Client: The target is bacterial osmotically-inducible protein Y: MRNSYRKWMIVMIMVTFMAGLMACQTPAGRSAGGVVDDSTITSKVKAKLFGDESLSGFAIDVDTFKGEVTLTGGVKTEADIQHATELAKQVEGVKNVNNFLKVKK

The starting antibody Fv, numbered sequentially along each chain, is: VH: EVQLVESGGGLVQPGGSLRLSCAASGFTSSRGITHWVRQAPGKGLEWVASISLGSDDTYYADSVKGRFTISADTSKNTAYLQMNSLRAEDTAVYYCARLDVVMETLELTYYWGQGTLVTVSS VL: DIQMTQSPSSLSASVGDRVTITCRASQSFPSDLAWYQQKPGKAPKLLIYSSAILASGVPSRFSGSRSGTDFTLTISSLQPEDFATYYCQQFRRHRVTFGEGTKVEIK

Co-folded model of the target and the binder:
Amino acid sequence: MRNSYRKWMIVMIMVTFMAGLMACQTPAGRSAGGVVDDSTITSKVKAKLFGDESLSGFAIDVDTFKGEVTLTGGVKTEADIQHATELAKQVEGVKNVNNFLKVKK
Amino acid sequence: EVQLVESGGGLVQPGGSLRLSCAASGFTSSRGITHWVRQAPGKGLEWVASISLGSDDTYYADSVKGRFTISADTSKNTAYLQMNSLRAEDTAVYYCARLDVVMETLELTYYWGQGTLVTVSS
Amino acid sequence: DIQMTQSPSSLSASVGDRVTITCRASQSFPSDLAWYQQKPGKAPKLLIYSSAILASGVPSRFSGSRSGTDFTLTISSLQPEDFATYYCQQFRRHRVTFGEGTKVEIK
């Protein structure tokens, strides 16, 4: 495949669109029924990555659909790819992490 | 106390150059992403450039690509915007903005400076 | 690039009114959309991030929501200090995009 990354981006766009149609709306921005919503998961994963010393300078895109977190973008080393996955898994409500991060030269 | 202070604005003729600085103080981390955002008189906000402080990756709006260069000196907690080949349409208040994180709560905080005016006029 | 179409461009309302401002993204991405308030002569102030999360210190009369590519900022009971221009902002693929702004005038 010339551009397997592009194929995953297309799939992510379609999944995110469906998740956006199903997104819970609340006046105070809180999840209903005690389930951590995808917006909160995305925000906390993004915060955890930005707060990490080895990852804080990288623009990592974070997308969440029904607790499935997807990471795209670039990092410095292959060890950072695994590290980002571990950090994302620490966030409450994360069911799985789909990591499409690439090492940037 | 967290603070971002822009400096280096002023009056410059078309085709001239200016270097803006964004000095950060009071931040718990010297890392993250710093943005330059400008606002022409009576107009909306326009993103100009960004730098990822840990990786030094840079990103530019199409309107400034090739003319502006963003950089940072993390030892001084300062980001810079070198502006070359200035045009009248570059006249604006230039803000720097920086994302910070409270790790205990995972809350995102976004800080802005007060801006520095750049006027490009004959 | 993702385009953000913000509406209305301006509105006038009375103290106590419910005000709604909308941004529409040109593409369907999961996005970290933020809402900012800007008063004349001041830097922008963050109100809402991640489409719906209220920033620290922001009054509870402000709320954000999302339906598909439509993002909404609501002020449940407009106050005199809410006179300002409001901007949506999206960060995606290392780029930042602002809406054109909505000027809110108090009658």
């Amino acid at each position: 495949m010339r551009n397997s990354y592009r194929k995953w981006m297309i799939v992510m766009i379609m999944v995110t669109f469906m998740a956006g149609l199903m997104a819970c709306q609340t006046p105070a921005g809180r999840s209903a029924g005690g389930v951590v919503d995808d917006s909160t998961i995305t925000s906390k994963v993004k915060a955890k990555l930005f707060g990490d010393e080895s990852l804080s300078g990288f623009a990592i895109d974070v997308d969440t659909f029904k607790g499935e977190v997807t990471l795209t973008g670039g990092v410095k080393t292959e060890a950072d790819i695994q590290h980002a996955t571990e950090l994302a898994k620490q966030v409450e409500g994360v069911k799985n992490v789909n990591n499409f991060l690439k090492v940037k030269k | 106390e967290v603070q971002l202070v822009e400096s280096g604005g002023g009056l410059v003729q078309p085709g001239g150059s200016l270097r803006l600085s964004c000095a950060a103080s009071g931040f718990t981390s010297s890392r993250g992403i710093t943005h330059w955002v400008r606002q022409a008189p009576g107009k909306g906000l326009e993103w100009v450039a960004s730098i990822s402080l840990g990786s030094d990756d840079t990103y530019y709006a199409d309107s400034v690509k090739g003319r502006f260069t963003i950089s940072a000196d993390t030892s001084k907690n300062t980001a810079y915007l070198q502006m070359n080949s200035l045009r009248a349409e570059d006249t604006a208040v230039y803000y720097c903005a920086r994302l910070d994180v409270v790790m205990e709560t995972l809350e995102l905080t976004y800080y802005w400076g007060q801006g520095t005016l750049v006027t490009v006029s004959s | 690039d993702i385009q953000m179409t913000q509406s209305p461009s301006s509105l006038s309302a009375s103290v106590g009114d419910r005000v709604t401002i909308t941004c529409r993204a040109s593409q369907s991405f999961p996005s970290d959309l933020a809402w900012y308030q800007q008063k004349p002569g001041k830097a922008p102030k963050l109100l809402i991030y991640s489409s719906a999360i209220l920033a620290s210190g922001v009054p509870s009369r402000f709320s954000g929501s999302r339906s598909g590519t439509d993002f909404t900022l609501t002020i449940s009971s407009l106050q005199p200090e809410d006179f300002a221009t409001y901007y949506c902002q999206q960060f995606r693929r290392h780029r930042v995009t602002f809406g054109e702004g909505t000027k809110v005038e108090i009658k």

Consultant: All structures and effects here come from computational prediction, and no binding has been measured.

Client: The first step is heavy-chain p.Leu106Trp + light-chain p.Ala52Ile. Leu106 in CDR-H3 rests against target Lys44, Ala47 and Lys48, while Ala52 in CDR-L2 grazes target Ala28. What happens?

Consultant: Predicted binding is reduced, so the start remains the working design. The variant cannot be placed reliably on the target. Tryptophan may be too bulky here, but either change could be responsible.

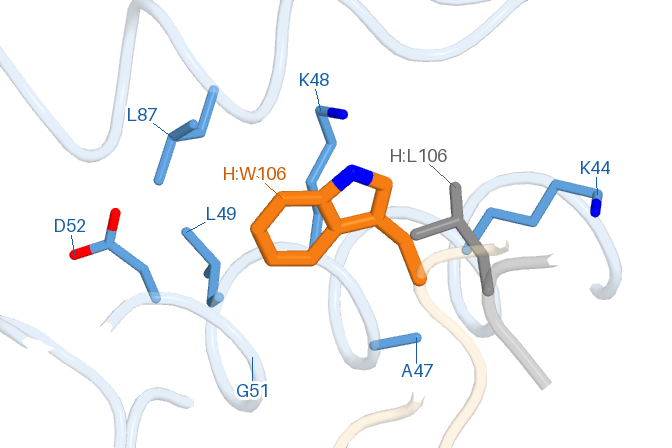
Heavy-chain p.Leu106Trp overlaid on the earlier pose near target Lys44, Ala47 and Lys48, with the old side chain gray, the new orange and the target blue. The close-ups each come from a single predicted structure, whose polar contacts are dashed; the discussion ignores those that don't recur across predictions.

Client: What about heavy-chain p.Ser55Asn + p.Val102Ile + light-chain p.Arg93Gln? Ser55 in CDR-H2 brushes target Phe58, Val102 in CDR-H3 has no stable contact, and Arg93 in CDR-L3 skims target Asp61.

Consultant: A predicted gain, and this becomes the working design. In a shifted pose, Gln93 packs against target Asp61 and hydrogen-bonds to it through backbone and side chain, while light-chain Ser50 meets target Ser43. Asn55 grazes target Gly57, and Ile102 stays free. Glutamine's amide may suit that strand, though no change is isolated.

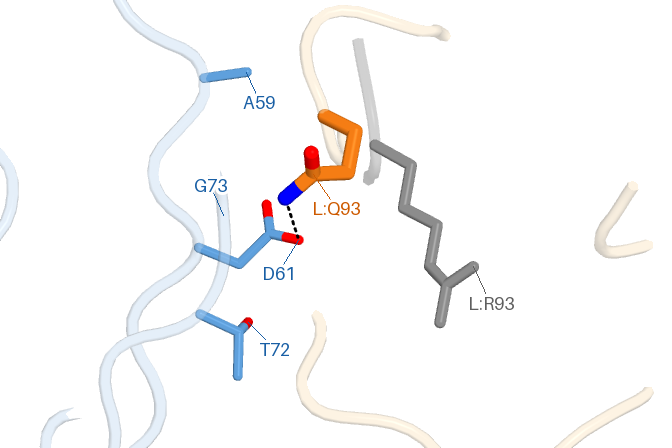
Light-chain p.Arg93Gln near target Ala59 and Asp61, with the old binder overlaid on the new pose.

Client: And heavy-chain p.Asn55Leu, where the asparagine only grazes target Gly57?

Consultant: That is expected to hurt, so Asn55 stays. The pose moves and leucine packs against target Gly57 and Phe58. The added contact doesn't explain the loss; perhaps this loop prefers a small polar neighbor.

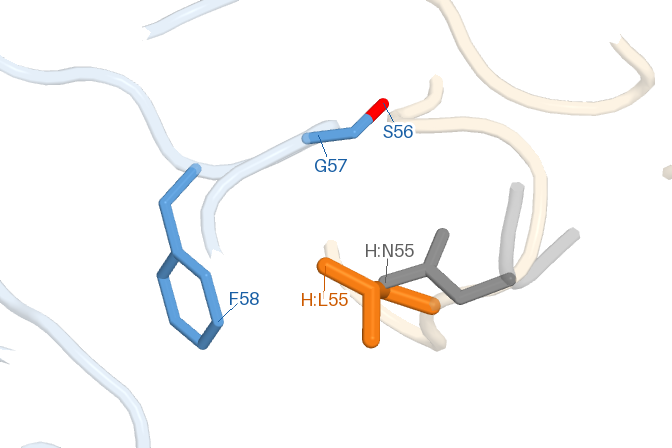
Heavy-chain p.Asn55Leu beside target Gly57 and Phe58.

Client: Take heavy-chain p.Gly54Ala + p.Leu99Asp + light-chain p.Asp32Ser. Gly54 in CDR-H2 has no steady partner, Leu99 in CDR-H3 lies against target Phe50, and Asp32 in CDR-L1 forms a salt bridge with target Lys46.

Consultant: The predicted loss is large, and all three are dropped. Ala54 skims target Gly57, Asp99 puts a charge against Phe50, and Ser32 offers Lys46 just a hydrogen bond. The binder shifts, weakening light-chain Gln93's hold on target Asp61. Both the misplaced charge and the broken bridge are plausible causes.

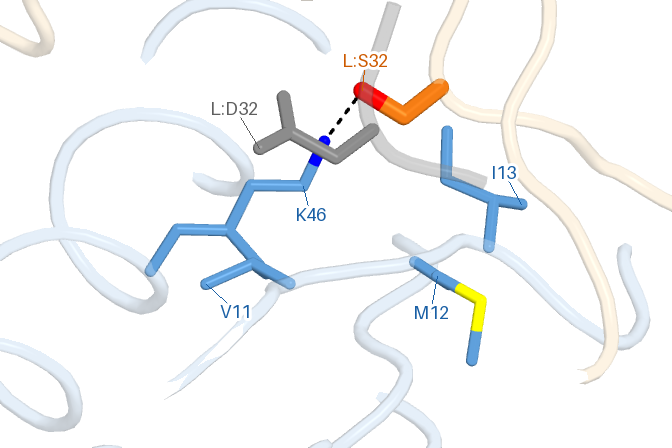
Light-chain p.Asp32Ser with target Lys46.

Client: Heavy-chain Asp57 in CDR-H2 pairs with target Lys104. How does p.Asp57Asn fare?

Consultant: It is computed to be unfavorable, so Asp57 stays. Asparagine merely brushes target Gly57 and Phe58, and the shifted pose costs light-chain Gln93 contacts with target Asp61. Since the two side chains are similar in size, the missing charge is the likely reason.

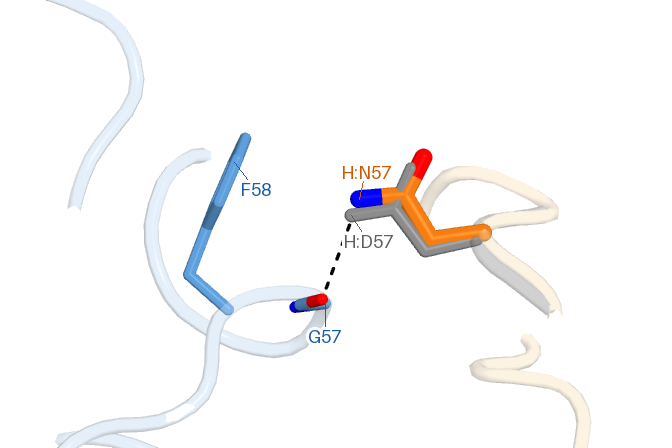
Heavy-chain p.Asp57Asn near target Gly57 and Phe58, with the old binder overlaid on the new pose.

Client: Consider heavy-chain p.Gly32Val + p.Val101Ile. Gly32 in CDR-H1 lightly touches target Phe50, and Val101 in CDR-H3 sits against target Ala47 and Phe50.

Consultant: The pair is predicted to be deleterious and is set aside. Val32 finds no stable contact, Ile101 keeps only Phe50, and heavy-chain Met103 leaves target Gly51. Either larger side chain might disturb the fit along this helix.

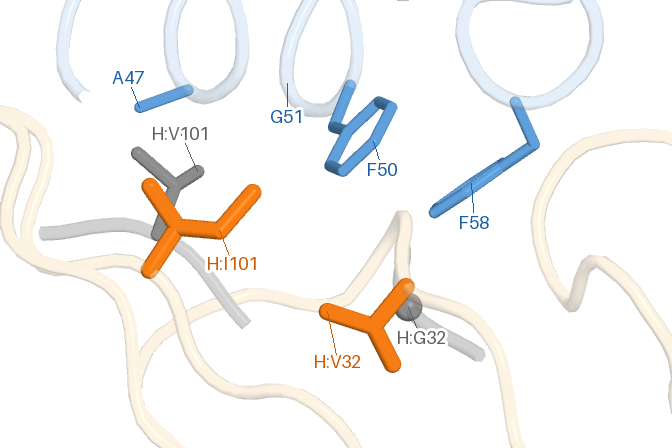
Heavy-chain p.Val101Ile + p.Gly32Val around target Ala47, Phe50 and Gly51.

Client: What of heavy-chain p.Leu106Lys, replacing the leucine that lies across target Lys44, Ala47 and Lys48?

Consultant: Predicted binding is sharply reduced, and Leu106 stays. Lysine hardly reaches Ala47, the pose shifts, and heavy-chain Met103 and Thr105 lose their contacts with the helix. Leucine probably fits against the hydrocarbon stems of the target lysines, whereas another positive charge is repelled.

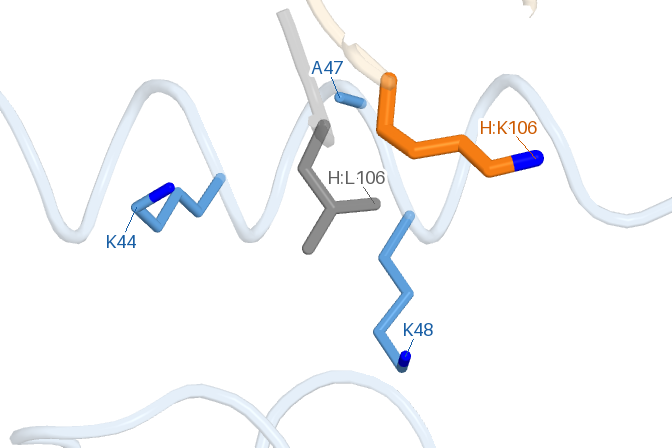
Heavy-chain p.Leu106Lys facing target Lys44, Ala47 and Lys48.

Client: And light-chain p.Arg92Leu + p.Gln93Glu in CDR-L3? Both old residues pack against target Asp61, Arg92 with a salt bridge and Gln93 with hydrogen bonds.

Consultant: Together they are expected to hurt, so neither is kept. In the altered pose, Leu92 still touches Asp61 without the bridge, and Glu93 retains only the backbone hydrogen bond. Removing a positive charge and adding a negative one beside an aspartate likely outweighs new heavy-chain packing on target Phe58.

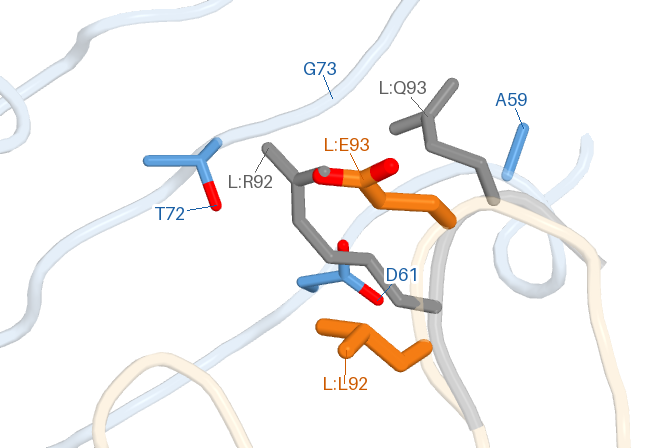
Light-chain p.Arg92Leu + p.Gln93Glu near target Ala59 and Asp61.

Client: In CDR-L2, how about light-chain p.Ser51Asn + p.Ile53Gln? Ser51 skims target Ser39, and Ile53 rests on it.

Consultant: This gives a predicted loss and is not carried forward. Asn51 still skims Ser39, while Gln53 hydrogen-bonds to target Thr40 and packs against target Ser43. But the binder moves, and light-chain Ser50 and Gln93 each lose a hydrogen bond, which may cost more than the new one supplies.

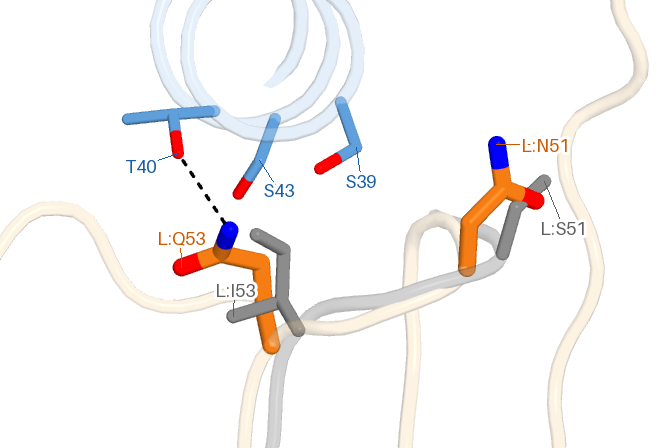
Light-chain p.Ser51Asn + p.Ile53Gln beside target Ser39, Thr40 and Ser43.

Client: What about heavy-chain p.Gly54Ser + p.Asp100Lys? Gly54 has no steady partner, and Asp100 in CDR-H3 brushes target Phe50.

Consultant: The combination is computed to be unfavorable, leaving the working design as it is. Ser54 grazes target Leu55, and Lys100 has no lasting contact. The shifted pose adds contacts elsewhere, so the interface offers no clear explanation.

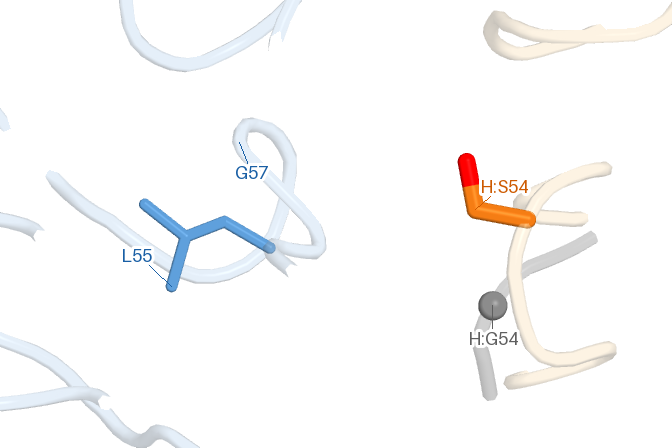
Heavy-chain p.Gly54Ser near target Leu55 and Gly57.

Client: Take heavy-chain p.Asn55Gln + p.Asp57Pro, where Asn55 grazes target Gly57 and Asp57 bridges to target Lys104.

Consultant: Predicted binding is reduced, and both are discarded. As the pose changes, Gln55 hydrogen-bonds to target Lys76 and the backbone of target Glu53, but Pro57 has no stable contact. Losing the salt bridge may again matter, and proline could also distort the loop.

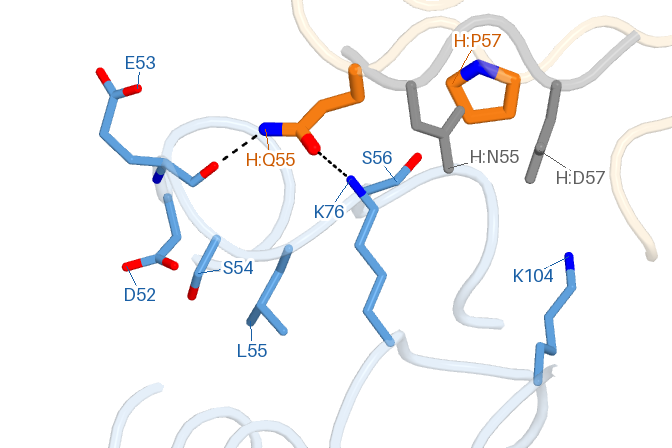
Heavy-chain p.Asn55Gln + p.Asp57Pro with target Glu53, Lys76 and Lys104.

Client: Light-chain Phe91 in CDR-L3 makes no steady target contact. What does p.Phe91Glu do?

Consultant: It is predicted to be strongly beneficial and joins the working design. Glu91 has no steady target contact either, but light-chain Gln93 gains a hydrogen bond to the backbone of target Ala59, and heavy-chain Arg31 meets target Ser56. The effect seems indirect, perhaps through loop shape or attraction to the lysine-rich helix.

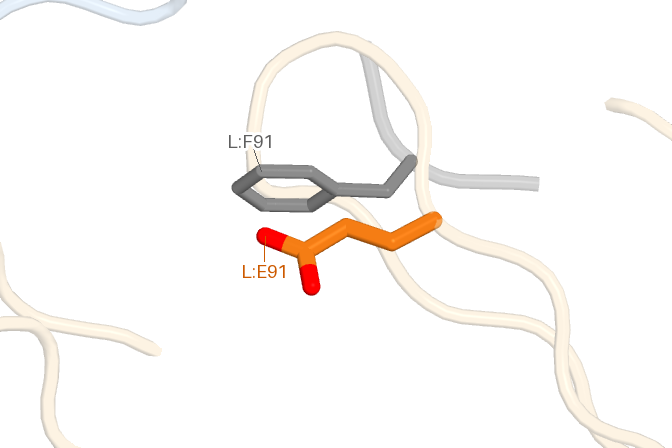
Light-chain p.Phe91Glu, with no target residue close enough to draw.

Client: And heavy-chain p.Gly32Asn, at the glycine that lightly touches target Phe50?

Consultant: Predicted binding is essentially unchanged, so Gly32 stays. Asparagine touches Phe50 just as lightly, although neighboring heavy-chain Ile33 now packs against it. Position 32 seems peripheral.

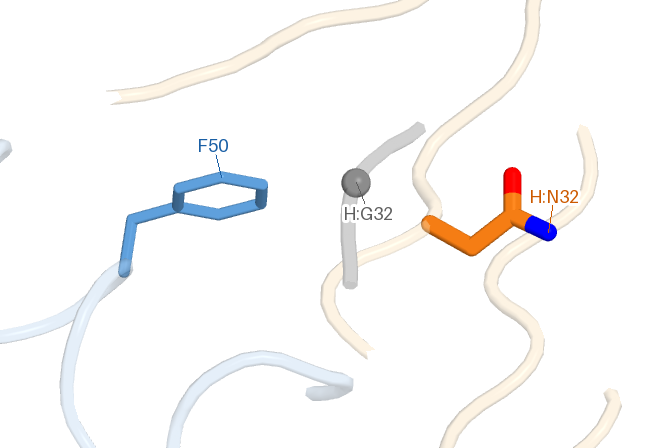
Heavy-chain p.Gly32Asn near target Phe50.

Client: Consider heavy-chain p.Asp57Asn + p.Leu99Ile + light-chain p.Ser28Lys. Asp57 pairs with target Lys104, Leu99 lies against target Phe50, and Ser28 in CDR-L1 has no stable partner.

Consultant: The set is expected to hurt and is dropped. Asn57 trades the salt bridge for a hydrogen bond to target Gly57's backbone, Ile99 stays on Phe50, and Lys28 remains free. Light-chain Tyr49 and Arg92 lose packing. Asn57 is the natural suspect, given its earlier predicted loss alone.

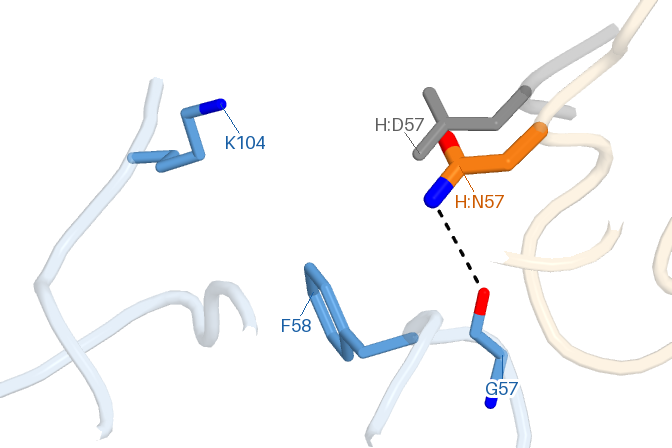
Heavy-chain p.Asp57Asn with target Gly57, Phe58 and Lys104.

Client: What about heavy-chain p.Leu99Phe + light-chain p.Ile53Val? Leu99 contacts target Phe50, and Ile53 now covers target Ser39 and Thr40.

Consultant: Predicted binding is improved, and both enter the working design. Phe99 packs against Phe50, joined by heavy-chain Ile33, while Val53 keeps only Ser39. Heavy-chain Leu108 reaches target Ser43, though light-chain Arg92 loses its bridge to target Asp61. Aromatic packing or a smaller residue against the helix could be responsible; neither is isolated.

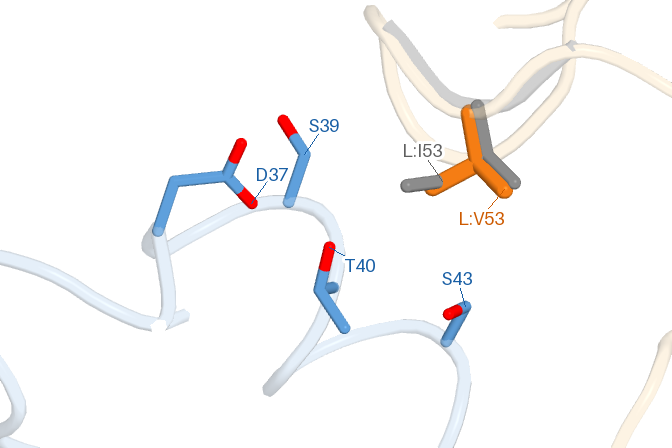
Light-chain p.Ile53Val beside target Ser39, Thr40 and Ser43.

Client: How does heavy-chain p.Gly54Ala fare alone? The glycine now skims target Ser56 and Gly57.

Consultant: It is predicted to be neutral, so Gly54 stays. Alanine rests against Ser56, suggesting room for a methyl group. That hints that its companions caused the earlier large predicted loss, although the background differs.

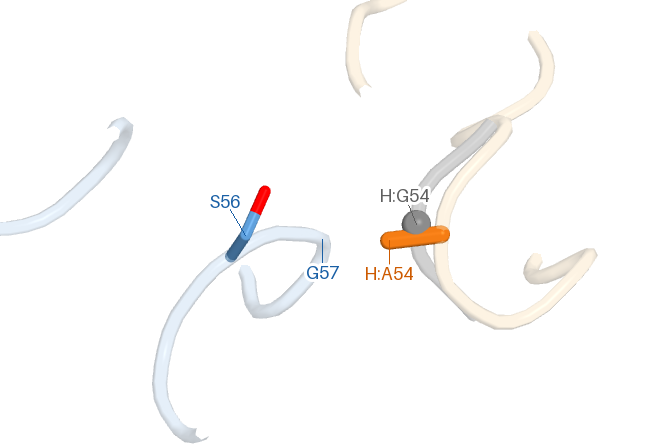
Heavy-chain p.Gly54Ala beside target Ser56 and Gly57.

Client: And light-chain p.His94Asn in CDR-L3, where histidine lies against target Ala59?

Consultant: The computed effect is negligible, and His94 is retained. Asparagine keeps that contact, while heavy-chain Asn55 loses packing on target Gly57. The ring appears dispensable.

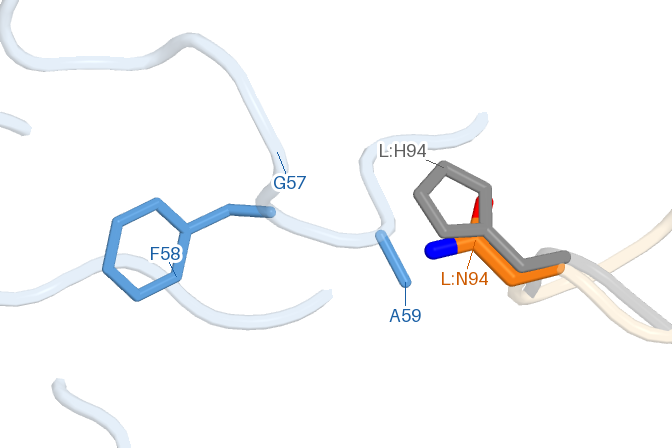
Light-chain p.His94Asn near target Phe58 and Ala59.

Client: Take heavy-chain p.Gly32Ala + p.Thr34Met in CDR-H1. Gly32 brushes target Phe50, and Thr34 has no steady contact.

Consultant: There is no clear predicted gain or loss, so neither is adopted. Ala32 still brushes Phe50, and Met34 finds no partner. Heavy-chain Asn55 gains target Phe58 as heavy-chain Leu108 loses target Ser43, perhaps an even trade.

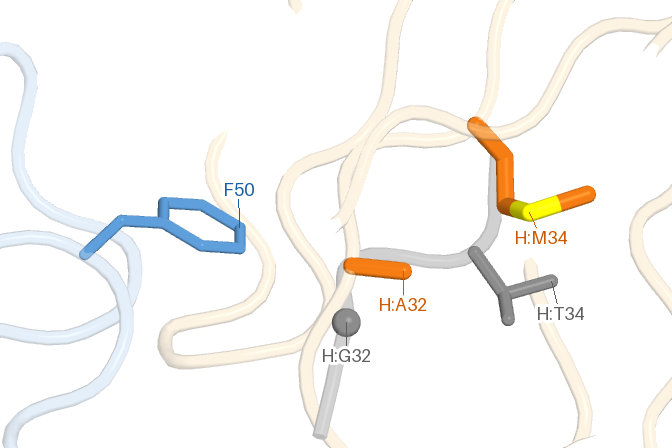
Heavy-chain p.Gly32Ala + p.Thr34Met near target Phe50.

Client: Which design is best overall?

Consultant: The one carrying heavy-chain p.Ser55Asn + p.Leu99Phe + p.Val102Ile + light-chain p.Ile53Val + p.Phe91Glu + p.Arg93Gln. Its interface is confidently modelled, and predicted binding is greatly improved over the start: VH: EVQLVESGGGLVQPGGSLRLSCAASGFTSSRGITHWVRQAPGKGLEWVASISLGNDDTYYADSVKGRFTISADTSKNTAYLQMNSLRAEDTAVYYCARFDVIMETLELTYYWGQGTLVTVSS VL: DIQMTQSPSSLSASVGDRVTITCRASQSFPSDLAWYQQKPGKAPKLLIYSSAVLASGVPSRFSGSRSGTDFTLTISSLQPEDFATYYCQQERQHRVTFGEGTKVEIK

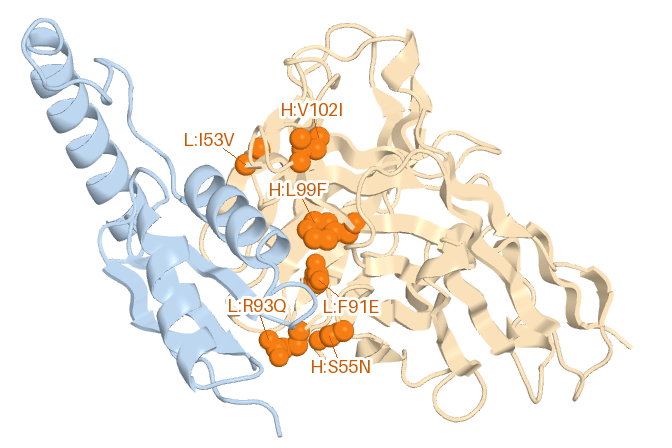
The final complex, with the target pale blue, the binder pale orange and side chains differing from the start as orange spheres.

Client: So what does this target want from a binder?

Consultant: The predictions favor hydrophobic cover for the target helix around Ala47 and Phe50. Heavy-chain Ile33, Phe99 and Val101 gather on Phe50, with Met103, Leu106 and Leu108 along the same helix and light-chain Tyr49, Ser50 and Val53 toward its start.

Around that patch, they favor complementary charges: heavy-chain Asp57 for target Lys104, light-chain Asp32 for target Lys46, and light-chain framework Arg66 for target Asp63. Only Asp57 is probed alone. Neutral amides suit heavy-chain 55, by the backbone of target Gly57, and light-chain 93, by target Ala59 and Asp61. Glutamate is strongly preferred to phenylalanine at light-chain 91, even without steady contact.

The predictions argue against lysine at heavy-chain 106, leucine at heavy-chain 55 and removing the charge at heavy-chain 57. With less certainty, since these come from combined changes, they disfavor tryptophan at heavy-chain 106 and acidic residues facing target Phe50 or Asp61.